Student: The target is a transcriptional regulator from Hyphomicrobiales, possibly just one domain of it: MSPAQCRAARALLGLQQGELAAIAKVSVVTVVGFEKERTKAQRATVEVLRQALERAGVDFIDGDEAAGDGVRIATPSLVQA
The starting antibody Fv, numbered sequentially along each chain, is: VH: EVQLVQSGAEVKKPGASVKVSCKASGYDITYDSMHWVRQAPGQGLEWMGRINFEDGETNYAQKFQGRVTMTRDTSISTAYMELSRLRSDDTAVYYCARGILDYWGQGTLVTVSS VL: QSVLTQPPSVSEAPRQRVTISCSGSSSIFGRYIIHWYQQLPGKAPKLLIYYNDQRAAGVSDRFSGSKSGTSASLAISGLQSEDEADYYCAAWDYRNLVWVFGGGTKLTVL

In silico complex, binder last:
């Protein structure tokens, strides 16, 4: 999960950095530092953030040679179900 | 350390408006949203809406759309909730709560009486 | 819309254990992160459990949370008269951008 994917995932979920930090059980400084690329985040920290966002309904699309990184909502909207 | 301090109780007549303030301290307010939740006497918790402290973006519960306005002043770390065209069933305690609702203000009783 | 359902009341004797349930539709509930709030009479709600099963700072280990399938539970062991309160489950519904509250459960310690 890249910093850009994290920012996009939060936007899809309507979450601010402090709210993600609370859900992921990390400090808000950790989330801010990761997303602003001010600190070199530990692999475990990035995984915790990714897992919190996946549990909240985000699907991460890691880039390859054919396409770049992305994010999407993993489940259909509740309004029409 | 985190504290949300709300303005005092208010008595209003039907048709009036009320504006409740919530002053935050002990954290950087720009990283969290502020939510407003009310509770009528003897009833459960009812979410009214939220505001993003950084950019002022709001989203409101459908029931309050068109009657509620949420604003903030980042220079004094304060959020506001204004409810217009008050009626007797708006009598409730109004709470602010941050983020995942981990810290709550003390509540503001708004009484709407004829 | 998704709805969180709680029993209106539960009661149990002092020193015993009680559970308070919170449920929703099977298609939606599994994606919710459930939080639990205690509201003492005349007071603001207080966070007890967040992220399904994590105790908030300063909350006694007599309180525990769990979540499975279409149901979540708050368990309170060693019941004391001071535990008499209203208890709410809640979740952020990211699709509708709302906080969803259960109807609340009144706990009586008899």
């Amino acid at each position: 999960m890249s910093p850009a994917q994290c920012r996009a995932a939060r936007a899809l979920l309507g979450l601010q950095q402090g709210e993600l930090a609370a859900i992921a059980k990390v400090s808000v400084v950790t989330v801010v530092g990761f997303e602003k690329e001010r600190t070199k985040a530990q692999r475990a920290t990035v995984e915790v953030l990714r897992q919190a966002l996946e549990r909240a309904g985000v699907d991460f699309i890691d880039g390859d040679e054919a396409a770049g990184d992305g994010v999407r909502i993993a489940t259909p909207s509740l309004v029409q179900a | 350390e985190v504290q949300l301090v709300q303005s005092g109780a208010e008595v209003k007549k039907p048709g009036a408006s009320v504006k409740v303030s919530c002053k935050a301290s002990g954290y950087d307010i720009t990283y969290d949203s502020m939510h407003w939740v009310r509770q009528a006497p003897g009833q459960g918790l009812e979410w009214m809406g939220r505001i993003n402290f950084e950019d002022g973006e709001t989203n409101y519960a459908q029931k309050f759309q068109g009657r509620v306005t949420m604003t903030r002043d980042t220079s004094i770390s304060t959020a506001y909730m204004e409810l217009s065209r008050l009626r007797s069933d708006d009598t409730a305690v109004y709470y602010c709560a941050r983020g995942i609702l981990d810290y709550w203000g003390q509540g503001t009783l708004v009484t709407v009486s004829s | 819309q998704s709805v969180l359902t709680q029993p209106p009341s539960v009661s149990e004797a002092p020193r015993q254990r009680v559970t308070i349930s919170c449920s929703g539709s099977s298609s939606i509930f599994g994606r919710y992160i459930i939080h639990w709030y205690q509201q003492l009479p005349g007071k603001a709600p207080k966070l007890l459990i967040y992220y399904n099963d994590q105790r908030a700072a300063g909350v006694s280990d007599r309180f525990s949370g769990s979540k499975s399938g279409t149901s979540a539970s708050l368990a309170i062991s060693g019941l004391q008269s001071e535990d008499e309160a209203d208890y709410y489950c809640a979740a952020w519904d990211y699709r509708n951008l709302v906080w969803v509250f259960g109807g609340g459960t009144k706990l009586t310690v008899l």

Tutor: All structures here are computed, as is every judgment of whether binding rises, falls or holds.

Student: After L:Y94F in the light chain, how well does this binder bind?

Tutor: Probably about as well as before, so the parent stays. In CDR-L3, phenylalanine rests against the target's Leu13 and Ile73 just as L:Tyr94 does. The hydroxyl seems dispensable on this hydrophobic patch.

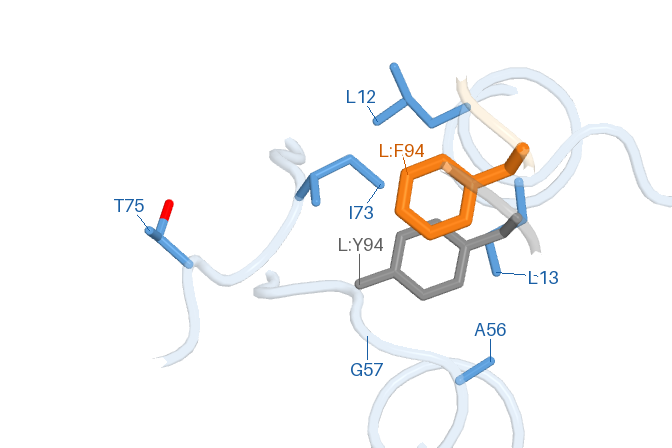
L:Y94F beside target Leu13 and Ile73, with the old side chain gray, the new one orange and target residues blue. These views use one predicted model apiece and draw its polar contacts as dashes; only those that persist from model to model count as bonds in the text.

Student: How does binding shift, if at all, with heavy-chain H:G99N together with L:I33L and L:R95L?

Tutor: The prediction shifts far upward, and this design becomes the parent. In CDR-H3, H:Gly99 only grazes the target's Glu19, whereas asparagine packs against both Gly18 and Glu19. In CDR-L1, L:Ile33 has no stable contact, but leucine reaches target Arg55 and Ala56. L:Leu95 gives up the arginine's faint touch on target Pro76.

The pose also moves. H:His35 gains a hydrogen bond to Glu19, and H:Asp32 no longer sits near that like charge. Better packing and kinder surroundings for Glu19 could both help, but no single mutation can take the credit.

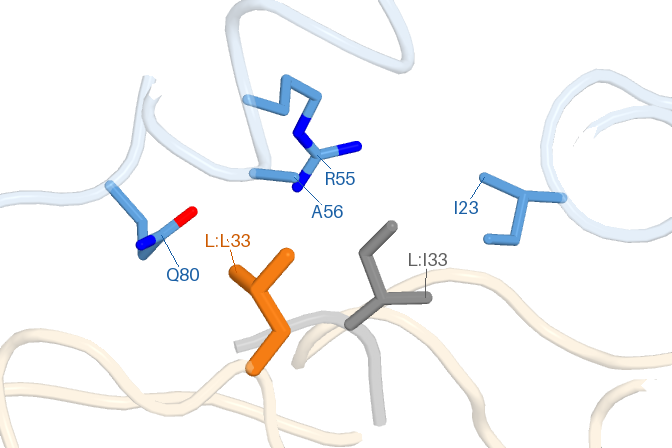
L:I33L with target Ile23, Arg55 and Ala56.

Student: Rank H:Y31S against the parent: which binds more strongly?

Tutor: The parent, by a wide predicted margin. Serine keeps the backbone hydrogen bond from CDR-H1 to target Gly18, but loses the packing of H:Tyr31 on Val28 and Val32. It is probably too small to cover those valines. Two light-chain contacts with target Arg55 also disappear.

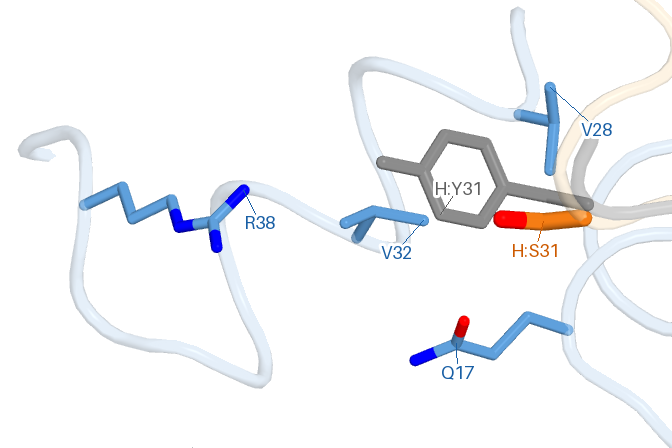
H:Y31S with target Val28 and Val32.

Student: Will the target be bound less tightly after H:I100L?

Tutor: Yes, much less tightly in the model. H:Ile100 in CDR-H3 lies against Glu19, Ala22 and Ile23 on a target helix, while leucine reaches only Ile23. L:Tyr50 loses its own contact with Ile23 too. The two side chains are isomers, so the position of the branch seems to matter.

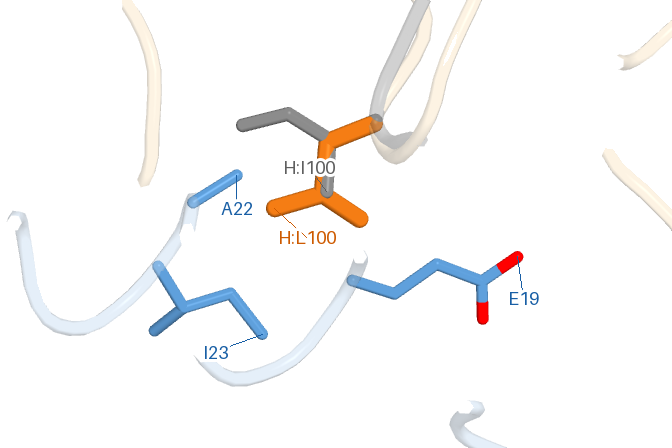
H:I100L with target Glu19, Ala22 and Ile23.

Student: Would swapping the parent for H:N52D improve our hit?

Tutor: No, it's a large predicted setback. Aspartate in CDR-H2 packs on target Gln16 as H:Asn52 does, though L:Tyr51 loses a hydrogen bond to target Arg55. The local contacts don't explain the drop. Partly burying a negative charge may be costly.

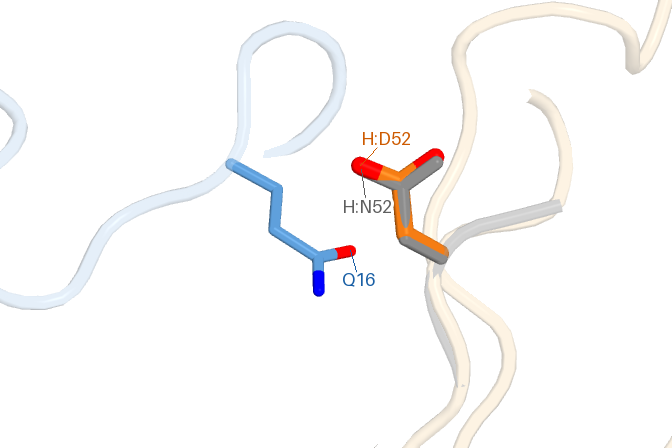
H:N52D with target Gln16.

Student: How well does it bind with H:Y31S, H:I100L and L:G30T combined?

Tutor: Probably far less well. No reliable pose emerges, so the new contacts can't be read. Each heavy-chain mutation is already unfavorable alone, which leaves the effect of replacing L:Gly30, at the edge of target Pro76, unknown.

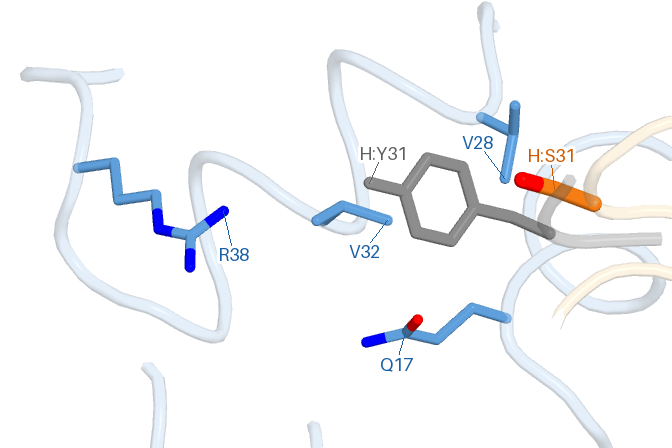
H:Y31S, one of this design's mutations, with target Val28 and Val32.

Student: Which way, if any, does binding move with H:N52Y?

Tutor: Sharply downward, by prediction. Tyrosine keeps the packing on target Gln16 and adds a hydrogen bond to Gln17. However, H:Arg50 comes off Gln16 and H:Ile100 off Glu19. The ring may disturb its neighbors more than one new bond can repay.

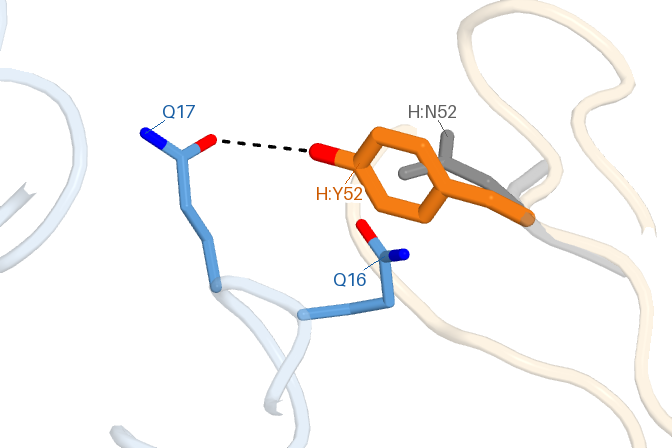
H:N52Y with target Gln16 and Gln17.

Student: Which ranks higher, H:D102L or the parent?

Tutor: The parent is expected to bind more strongly. H:Asp102 in CDR-H3 only brushes target Ala22, and leucine makes no lasting contact, yet the pose shifts. Some backbone hydrogen bonds form, but H:Ser33 and H:His35 lose contacts with target Glu19, and H:Asp32 again approaches that like charge. H:Arg50 also loses its bond to target Gly14. The aspartate may help indirectly by holding the loop in shape.

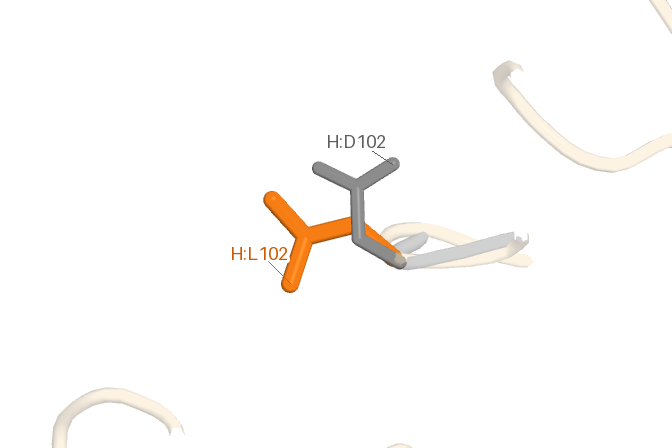
H:D102L, with the old binder laid onto the new pose and no target residue near enough to draw.

Student: Does H:N52L loosen the hold on the target?

Tutor: Yes, the prediction is far weaker. H:Asn52 packs on target Gln16, but with leucine there is no trustworthy pose to inspect. Taken with aspartate and tyrosine, this suggests the site prefers a compact side chain that is polar but uncharged.

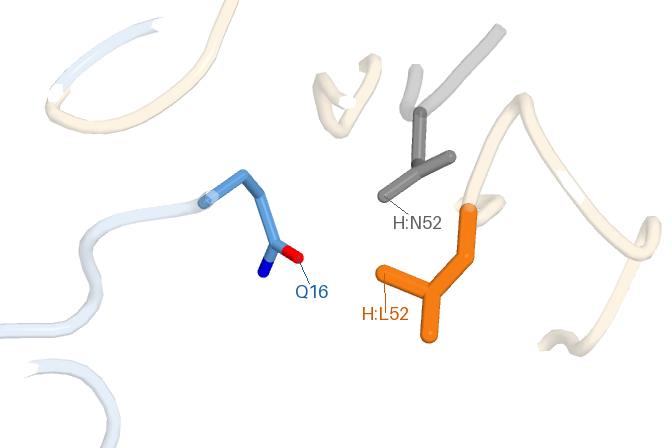
H:N52L with target Gln16.

Student: Would switching to L:Y51T improve our hit?

Tutor: Yes, it's a predicted improvement, and this design becomes the parent. L:Tyr51 in CDR-L2 packs on target Ile23, Arg55 and Ala56. Threonine keeps only the Ile23 packing and the backbone hydrogen bond to Arg55. L:Tyr50 also loses contacts with target Ile23 and Lys25, and H:Ile100 with Glu19. These losses don't account for a gain, though a smaller side chain might relieve crowding.

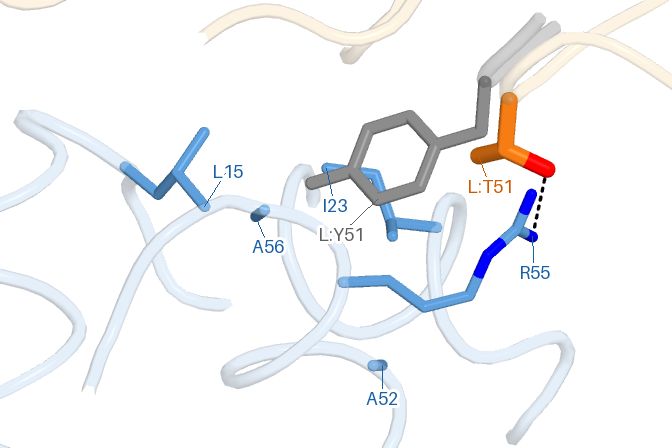
L:Y51T with target Ile23, Arg55 and Ala56.

Student: After L:Y94M, how well does this binder bind?

Tutor: Probably less well than the new parent. Methionine still meets target Leu13 and Ile73, and H:Ile100 even regains Glu19, so the contacts give no clear reason. Since phenylalanine is tolerated, a rigid, flat ring may suit this patch better than a flexible chain.

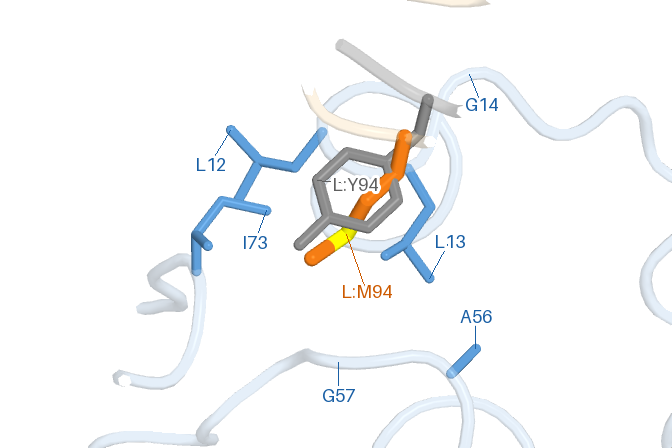
L:Y94M with target Leu13 and Ile73.

Student: How does binding respond to H:D32E, H:I100Y and L:Y94W together?

Tutor: It shifts far downward in the model. H:Glu32 reaches target Val28, where aspartate only skims Gly18. H:Tyr100 keeps target Ile23 but trades Ala22 for Leu15. L:Trp94 stays on Leu13 and Ile73, and L:Tyr50 picks up target Lys25. Position 100 is a suspect, given its sensitivity to leucine, but this design can't separate the three mutations.

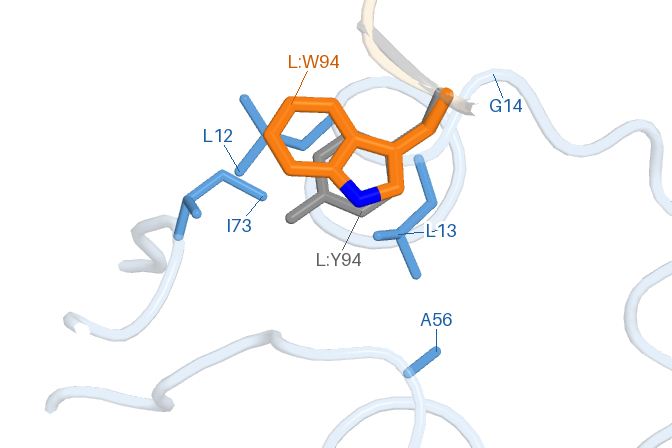
L:Y94W, one of this design's mutations, with target Leu13 and Ile73.

Student: Rank H:Y31N against the parent.

Tutor: The parent appears stronger. Asparagine preserves the backbone bond to target Gly18 and the packing on Val32, but loses Val28. A short polar side chain seems only a partial substitute for the ring.

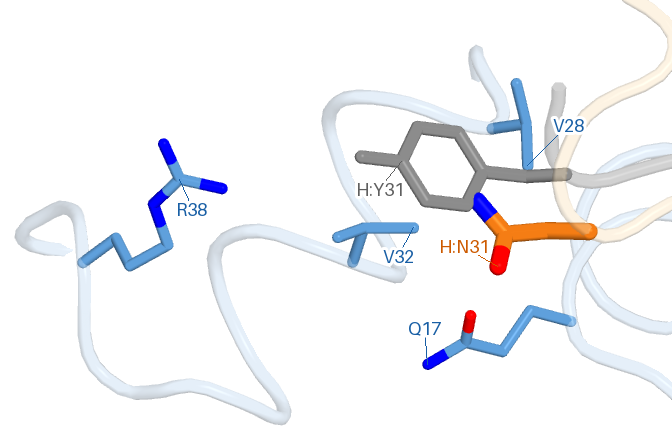
H:Y31N with target Val28 and Val32.

Student: Will the target be bound less tightly after H:R50D?

Tutor: Yes, the computed loss is large. H:Arg50 in CDR-H2 hydrogen-bonds to the backbone of target Gly14, packs on Gln16 and forms a salt bridge with Glu19. Aspartate does none of this and puts a negative charge near Glu19. The pose moves, and L:Trp92 comes off Gly14. Repulsion probably compounds the lost contacts.

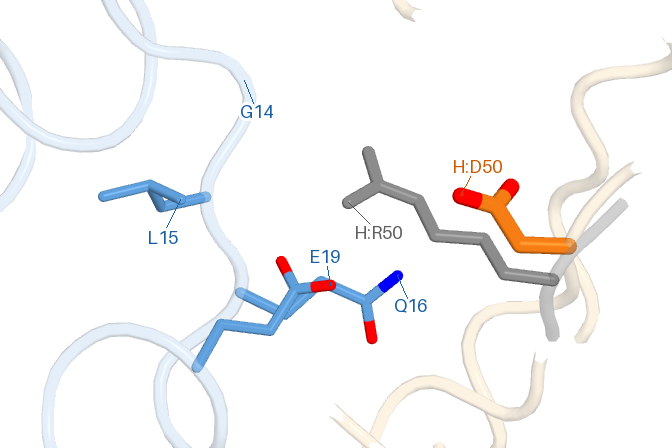
H:R50D with target Gly14, Gln16 and Glu19.

Student: Would H:Y31I be an improvement on the parent?

Tutor: No, a major setback is predicted. Isoleucine keeps the bond to target Gly18 and packs on Val28, but misses Val32. H:Ser33 and H:Asn99 gain hydrogen bonds to the target, while H:Ser33 and H:His35 lose contacts with Glu19. Hydrophobicity alone seems insufficient: of the residues tried, only tyrosine spans both valines.

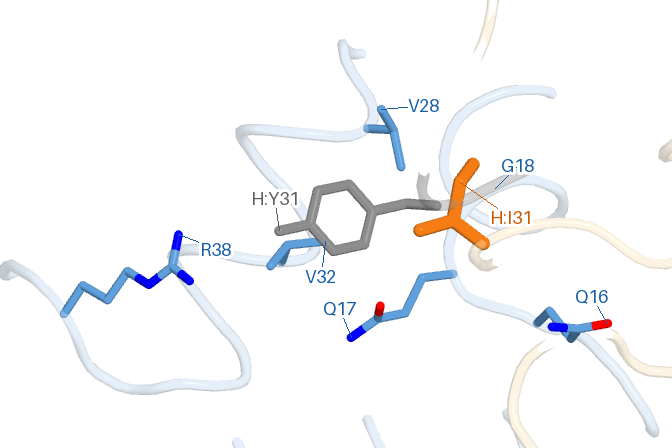
H:Y31I with target Gly18, Val28 and Val32.

Student: How well does the binder do with L:S27R?

Tutor: Probably about as well as before, so the parent stays. L:Ser27 in CDR-L1 has no persistent contact, and arginine just grazes target Leu78. This position seems too peripheral to matter much.

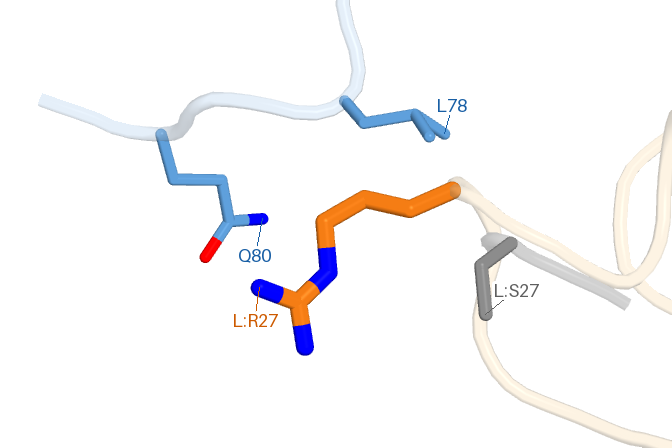
L:S27R with target Leu78 and Gln80.

Student: Does binding shift with L:R31K?

Tutor: The prediction hardly moves, and the parent is kept. Both side chains lie against target Pro76 from CDR-L1. Either long, positively charged residue apparently serves.

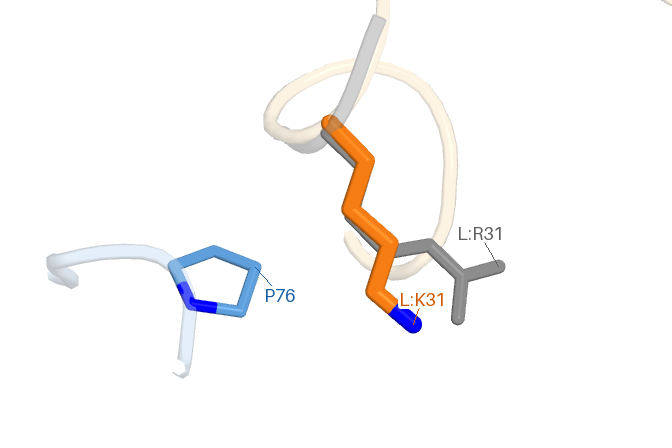
L:R31K with target Pro76.

Student: Which binds more strongly, H:E54S or the parent?

Tutor: Neither; they look equivalent in the model, so the parent stays. H:Glu54 in CDR-H2 has only a glancing contact with target Gln17, and serine has no stable one. Little seems to depend on that touch or on the charge.

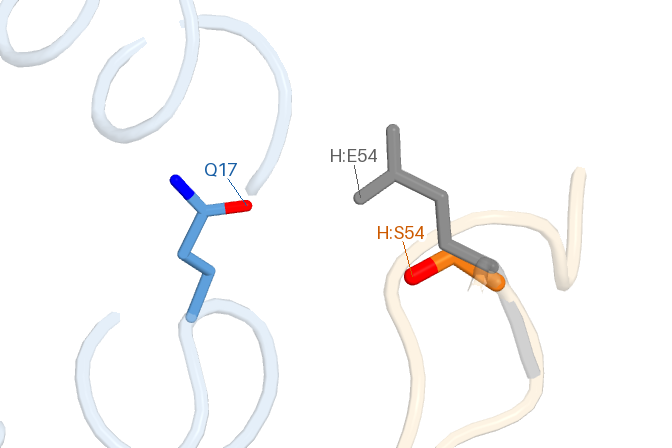
H:E54S with target Gln17.

Student: Which design is best overall?

Tutor: The one carrying H:G99N, L:I33L, L:R95L and L:Y51T. It is predicted to bind far better than the start, and its interface is modelled with confidence: VH: EVQLVQSGAEVKKPGASVKVSCKASGYDITYDSMHWVRQAPGQGLEWMGRINFEDGETNYAQKFQGRVTMTRDTSISTAYMELSRLRSDDTAVYYCARNILDYWGQGTLVTVSS VL: QSVLTQPPSVSEAPRQRVTISCSGSSSIFGRYLIHWYQQLPGKAPKLLIYTNDQRAAGVSDRFSGSKSGTSASLAISGLQSEDEADYYCAAWDYLNLVWVFGGGTKLTVL

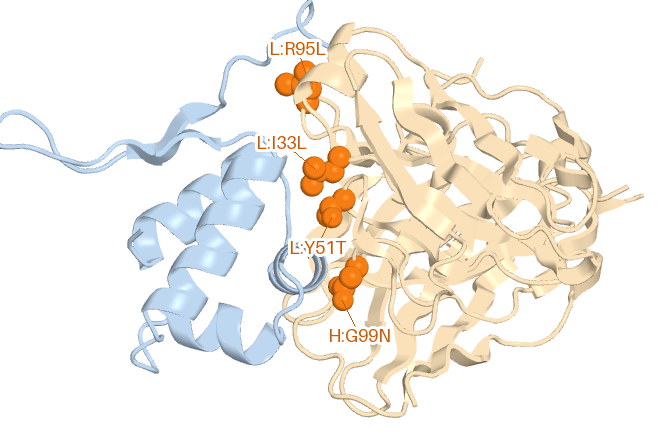
The final complex, with the target pale blue, the binder pale orange and side chains that differ from the start as orange spheres.

Student: What does this target want from a binder?

Tutor: The predictions favor a positive and polar setting for its Glu19: a salt bridge from H:Arg50, hydrogen bonds from H:Ser33 and H:His35, and packing from H:Asn99. Nearby, target Gln16 is best met by the small, neutral H:Asn52.

On the hydrophobic patches, they favor particular shapes. H:Tyr31 covers target Val28 and Val32, H:Ile100 fits Ala22 and Ile23, and tyrosine or phenylalanine at L:94 covers Leu13 and Ile73. Around target Ile23 and Arg55, the compact L:Thr51 is preferred to tyrosine. It sits alongside packing from L:Leu33 and a salt bridge from L:Asp53, though neither of those is tested alone.

They disfavor negative charge at H:50 or H:52, bulky or greasy residues at H:52, smaller residues at H:31, methionine at L:94, and leucine at H:100 or H:102. The rim positions L:27, L:31 and H:54 tolerate the mutations tried, with no predicted gain.